The target was an antitoxin SocA-like Panacea domain-containing protein from Alphaproteobacteria.

Target sequence: MTNLQLQKTLYLAQMTYMGQNDGEPLFEGSFEAWDYGPVEPSLYRKVRMFGSRPVSDVFLDARRFGDDDPRREFLMGICRDLLSKPASELVEITHWEDGAWAKNYVPGARGVQISDEDINQEYHDRLRAGDVEN

Starting nanobody, numbered sequentially along the chain: EVQLVESGGGLVQPGGSLRLSCAASGFSFIAYIMSWVRQAPGKGLEWVSYILSSGGKSNYADSVKGRFTISRDNSKNTLYLQMNSLRAEDTASYYCARHLPFLPYYDVWGQGTLVTVSS

All structures and effects below were computed from modelled interfaces, not measured.

## Round 1

The binder received A31I and I33L in CDR1 and Y105R in CDR3. A31 had rested against target F74 and hydrogen-bonded to Q20 through its backbone. I33 had only grazed target Y123 and L127, and Y105 had been marginally in contact with E133.

Predicted affinity decreased sharply, and the starting design remained the incumbent. The variant could not be placed reliably on the target, so no contacts could be assigned and no single substitution blamed.

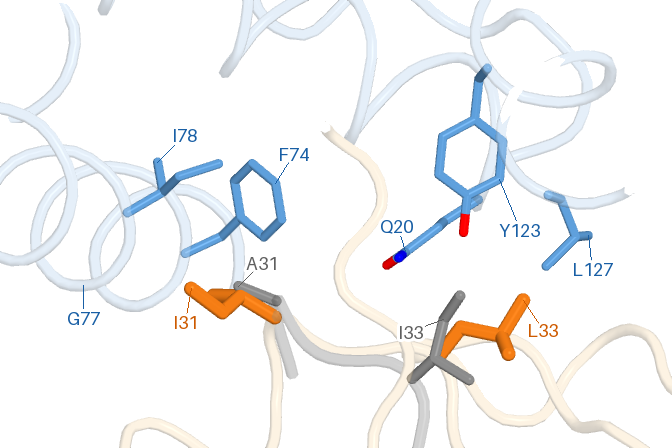
Binder substitutions A31I and I33L near target Q20, F74, I78, Y123 and L127, with old side chains gray, new ones orange and target residues blue. The close-ups each come from a single predicted structure, whose polar contacts are dashed; the discussion ignores those that don't recur across predictions.

## Round 2

S28T and I33L in CDR1 were combined with H99F in CDR3. Binder S28 had lain against target G77, I33 had brushed Y123 and L127, and H99 had lacked a stable partner.

Together they were expected to help, and all three were carried forward. In a shifted pose, T28 kept the G77 contact and added a hydrogen bond to target R80. L33 met target L127 and V132 and bonded to Q20 through its backbone, while F99 settled against L127, G130 and V132. Binder framework residue W47 also reached target V132 and E133. Better burial of this largely nonpolar patch may have outweighed the losses, which included the salt bridge from binder R98 to target D81.

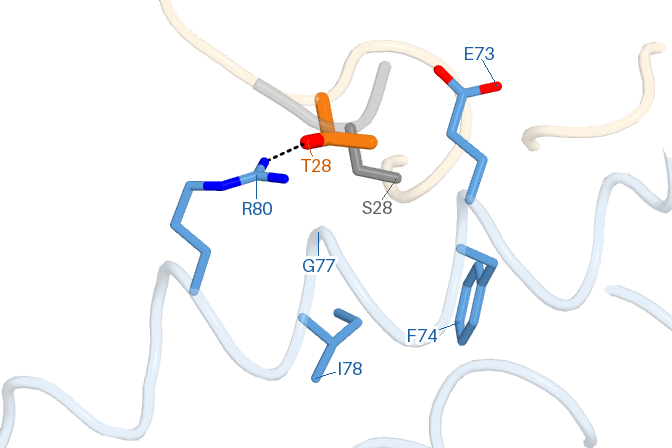
Binder substitution S28T with target E73, F74, G77, I78 and R80.

## Round 3

This round paired A31F in CDR1 with F99M in CDR3. Binder A31 had nestled against target F74 and I78, its backbone bonded to Q20, and F99 had covered L127, G130 and V132.

The pair was expected to hurt severely and was discarded. No dependable binding mode emerged. A ring at position 31 might have crowded the target helix, or flexible methionine might have filled the phenylalanine site poorly, but the two effects could not be separated.

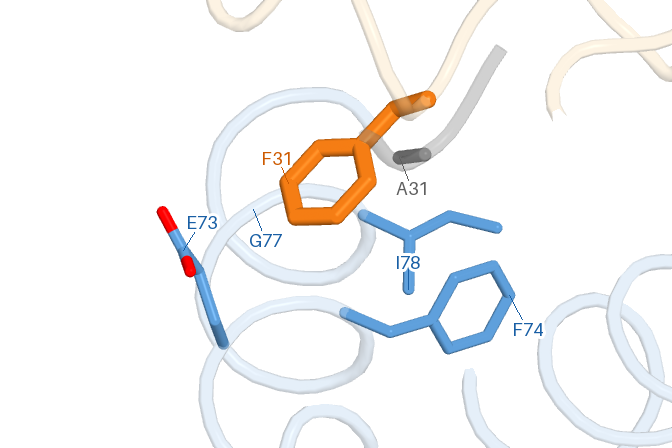
Binder substitution A31F beside target E73, F74, G77 and I78.

## Round 4

Two binder side chains were shortened, by Y32A in CDR1 and L52A in CDR2. Y32 had formed a hydrogen bond with target D81, and L52 had leaned on Q20.

A large decrease in predicted affinity followed, leaving the incumbent unchanged. The placement of the binder became uncertain. Alanine cannot replace the tyrosine hydroxyl as a donor to aspartate, which offered one explanation, although this round alone did not exclude a cost at position 52.

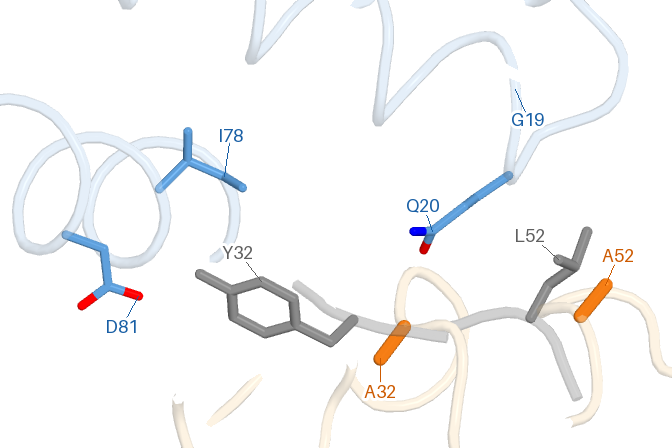
Binder substitutions Y32A and L52A with target G19, Q20, I78 and D81.

## Round 5

A31L and F99I placed branched aliphatic side chains in CDR1 and CDR3. Binder A31 had contacted target Q20, F74 and I78, and the F99 ring had lain over L127, G130 and V132.

Predicted affinity fell steeply, and neither substitution was kept. Again the complex was too uncertain to interpret. As in round 3, position 31 had grown while position 99 lost its ring, suggesting that hydrophobic character alone was insufficient for at least one of these sites.

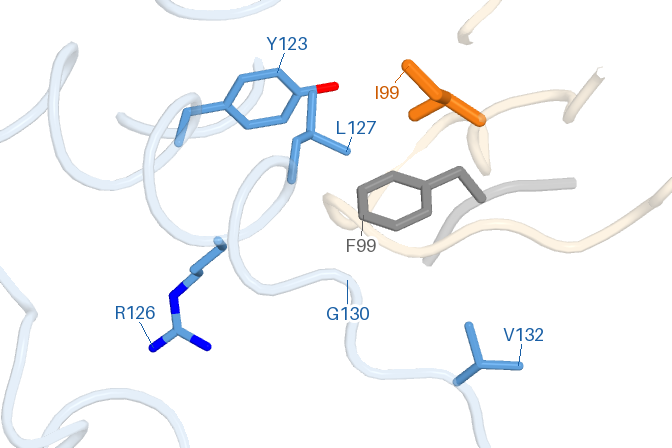
Binder substitution F99I with target Y123, R126, L127, G130 and V132.

## Round 6

L52A was made alone, at the CDR2 position where the binder's leucine had pressed against target Q20.

Predicted affinity increased, and this variant became the incumbent. A52 still touched Q20, and binder Y50 regained a contact with target L127. In the framework, V37 and L45 took over contact with target V132, while W47 lost its interactions with V132 and E133. The smaller side chain probably let the binder seat more comfortably around Q20. The result also pointed to Y32A as the damaging substitution in round 4.

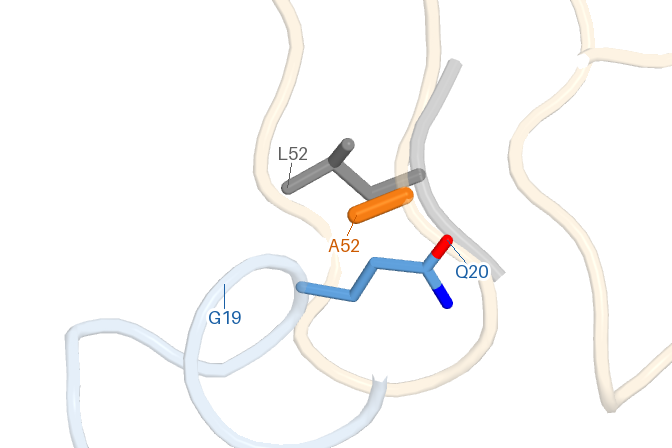
Binder substitution L52A next to target G19 and Q20.

## Round 7

In CDR1, I30H replaced an isoleucine that had rested on the helical target residues P70 and E73.

The substitution was expected to hurt substantially and was not retained. H30 hydrogen-bonded to E73 but no longer touched P70. Farther away, binder L33 lost target L127, and V37 and L45 lost V132, although P101 and F102 gained contacts. An exposed hydrogen bond, which must compete with water, was probably poor compensation for the lost nonpolar packing.

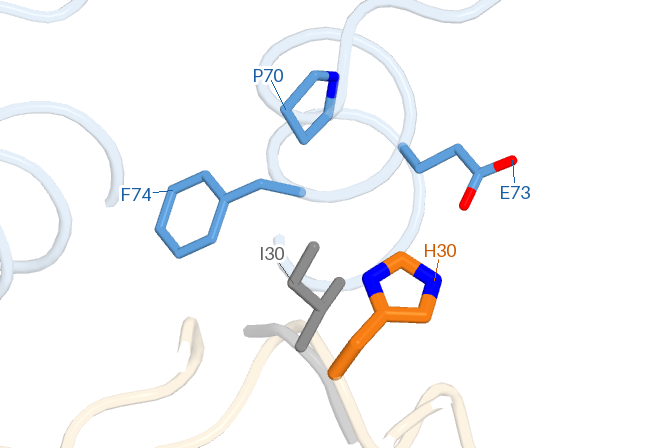
Binder substitution I30H with target P70, E73 and F74.

## Round 8

A31Y introduced a large aromatic side chain into CDR1, where the incumbent's alanine had been in contact with target I78.

There was a large drop in predicted affinity, so alanine stayed. The binder moved, and Y31 found no lasting partner. Binder T28 separated from target G77 and R80, and I30 from E73. Tyrosine seemed too bulky for the space alanine had occupied, displacing the neighbouring part of CDR1 from the helix.

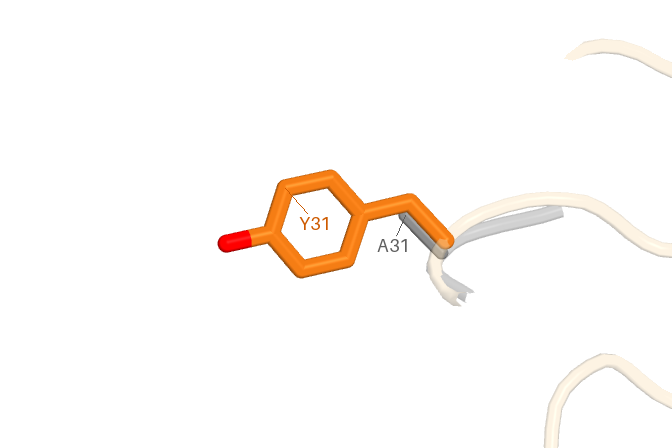
Binder substitution A31Y, with the old binder laid onto the new pose and no target residue close enough to be drawn.

## Round 9

Y50I in CDR2 was combined with P101H and Y106M in CDR3. Binder Y50 had touched target L127, and Y106 had lain against G130 and V132. P101 had abutted target Y123, with a backbone hydrogen bond to R126.

This combination was expected to hurt greatly and was set aside. The modelling gave no trustworthy arrangement of the two proteins. Removing the aromatic rings could have weakened packing, and replacing proline could have loosened CDR3, but the individual effects remained unknown.

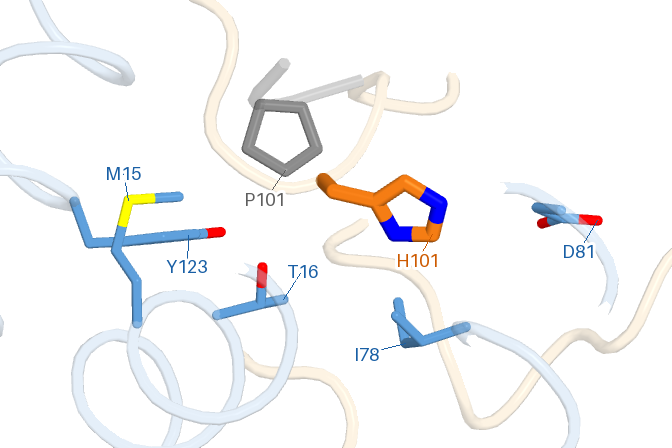
Binder substitution P101H with target M15, T16, I78, D81 and Y123, the variant being laid onto the earlier design's pose.

## Round 10

Both L100N and P104A fell within CDR3. Binder L100 had made no persistent contact in the incumbent, whereas P104 had sat against target R126.

The pair increased predicted affinity and was carried forward. N100 likewise had no stable partner, and A104 preserved the R126 contact, so the contacts did not explain the gain. Asparagine may have suited an unburied position better than leucine, or removing proline may have relaxed the loop. Neither substitution was tested alone.

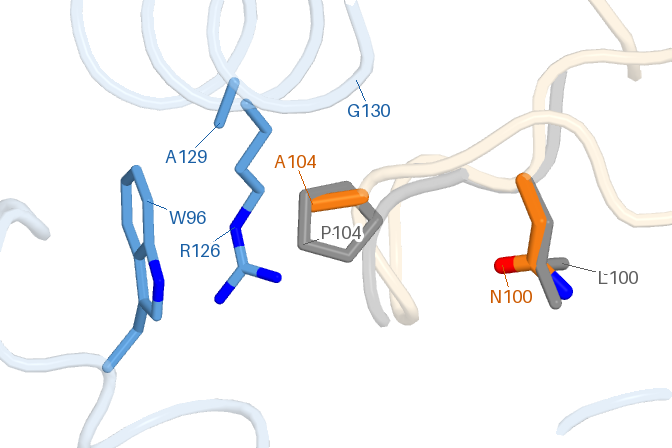
Binder substitutions P104A and L100N with target W96, R126, A129 and G130.

## Round 11

T28S restored the original CDR1 residue. The binder's threonine had touched target G77 and hydrogen-bonded to R80.

Predicted affinity was essentially unchanged, and the incumbent kept T28. Serine maintained both interactions, and binder Y32 gained packing against target D81. The threonine methyl group therefore appeared dispensable, hinting that the gain in round 2 owed more to I33L, H99F or both.

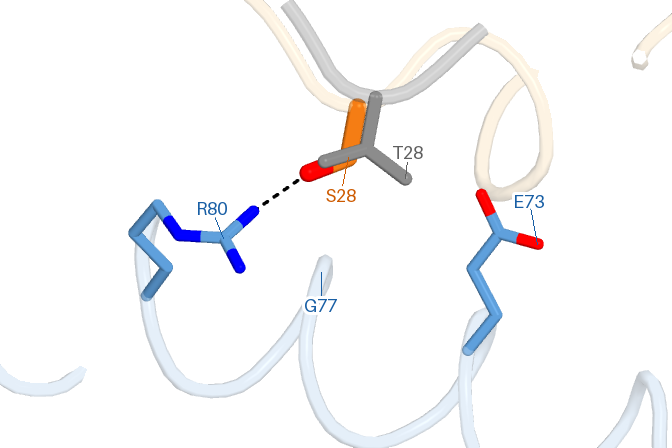
Binder substitution T28S with target E73, G77 and R80.

## Round 12

A52M in CDR2 accompanied F99L in CDR3. Binder A52 had adjoined target Q20, and F99 by now lay along Y123, R126 and L127.

Predicted affinity decreased greatly, and both substitutions were dropped. M52 still touched Q20, but L99 contacted target V132 instead of the helix. Binder L33 lost target Y123, and V37 and L45 ceded V132 to W47, roughly reversing the framework rearrangement of round 6. Renewed bulk at position 52 and loss of the broad ring at 99 were both plausible causes.

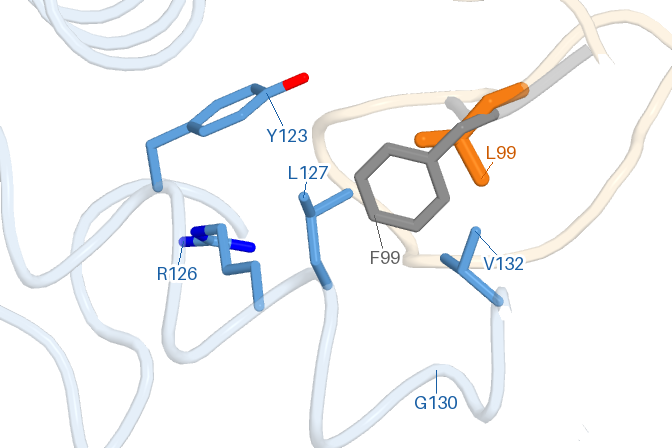
Binder substitution F99L with target Y123, R126, L127, G130 and V132.

## Round 13

A31Y in CDR1 was joined by Y50R in CDR2. Binder A31 had fitted against target F74 and I78 with a backbone bond to Q20, and Y50 had contacted L127.

The two were expected to hurt, and the incumbent stood. Y31 retained F74 and I78, and R50 retained L127. However, the backbone bond from position 31 to Q20 disappeared, while one formed from binder S53, and T28 again left target G77 and R80. The disturbance of CDR1 resembled round 8 and suggested crowding by tyrosine. The effect of Y50R was not isolated.

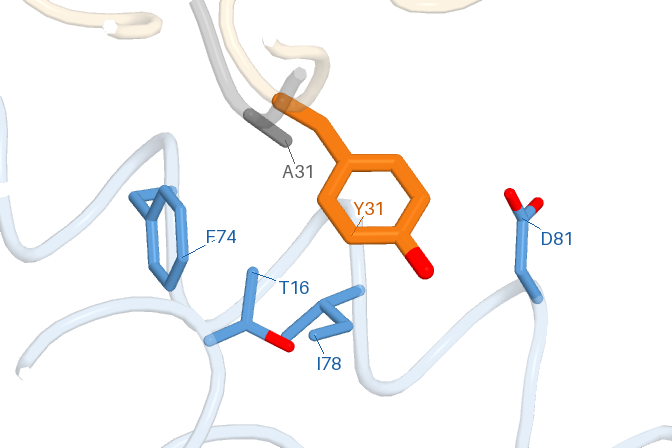
Binder substitution A31Y with target T16, F74, I78 and D81.

## Round 14

S53H enlarged a CDR2 residue of the binder that had hydrogen-bonded to target Q20.

It was expected neither to help nor to hurt appreciably, and serine was retained. H53 lay against target Y17, Q20 and F74, bonded to Q20 through its backbone and formed another hydrogen bond with N21. The added contacts brought no evident benefit, perhaps because they were offset by the cost of stripping water from a polar ring.

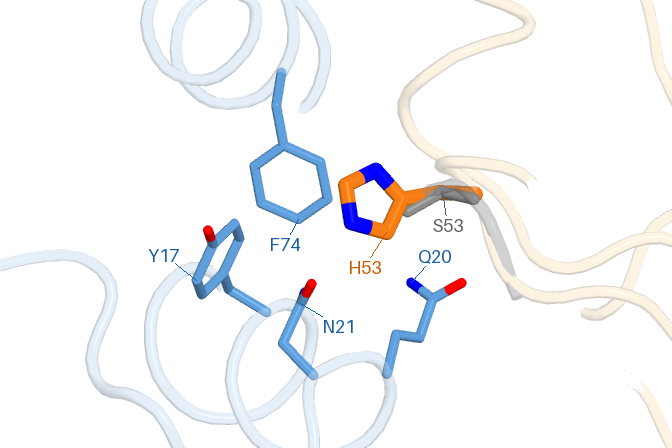
Binder substitution S53H with target Y17, Q20, N21 and F74.

## Round 15

A31Y was made alone in the CDR1 of the round 10 incumbent, whose alanine had touched target F74 and I78 and bonded to Q20 through its backbone.

Predicted affinity decreased, and the substitution was not adopted. Y31 lay along target E73, F74 and G77 and hydrogen-bonded to the E73 backbone, but lost Q20 and I78. Binder T28 lost G77 and R80, as it had in each A31Y variant. Even with contacts of its own, tyrosine apparently prevented close seating of CDR1.

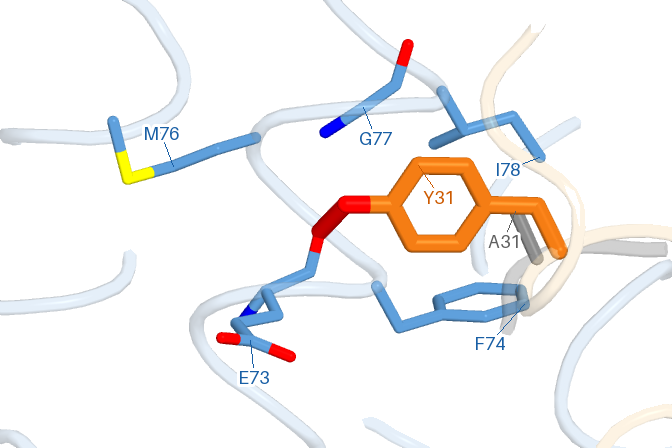
Binder substitution A31Y with target E73, F74, M76, G77 and I78.

## Final design and interface preferences

The best design overall came from round 10 and carried S28T, I33L, L52A, H99F, L100N and P104A. Its predicted affinity was far higher than that of the starting nanobody, and its interface was modelled with confidence.

Final sequence: EVQLVESGGGLVQPGGSLRLSCAASGFTFIAYLMSWVRQAPGKGLEWVSYIASSGGKSNYADSVKGRFTISRDNSKNTLYLQMNSLRAEDTASYYCARFNPFLAYYDVWGQGTLVTVSS

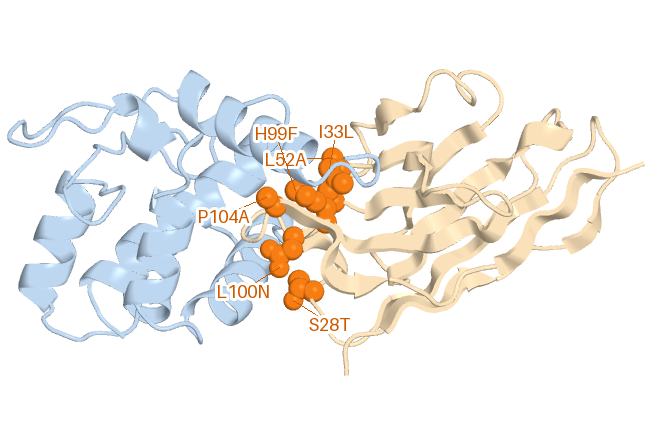
The whole final complex, with the target pale blue, the binder pale orange and side chains that differ from the start shown as orange spheres.

The predictions favored broad nonpolar coverage of the target's helices. Binder F102, never varied, lay among target L12, M15, I78, L82 and I93. Binder L33, Y50, F99 and P101 together covered target Y123, R126 and L127, while V37, L45, Y106 and W109 gathered around the target's loop residue V132. An aromatic ring appeared preferable at position 99, although every replacement there came with another substitution. N100 and A104 were favored as a pair.

Elsewhere, the predictions favored a close fit, with alanine at binder position 31 against target F74 and I78, alanine at 52 beside Q20, and nonpolar I30 over P70. The main polar requirements appeared to be a small hydroxyl side chain at 28 for target R80 and tyrosine at 32 for D81. Position 53 accepted serine or histidine, and an untested salt bridge linked binder K57 to target D22. The changes to avoid were bulk at 31 or 52, histidine at 30 and, probably, loss of the rings at 32 and 99.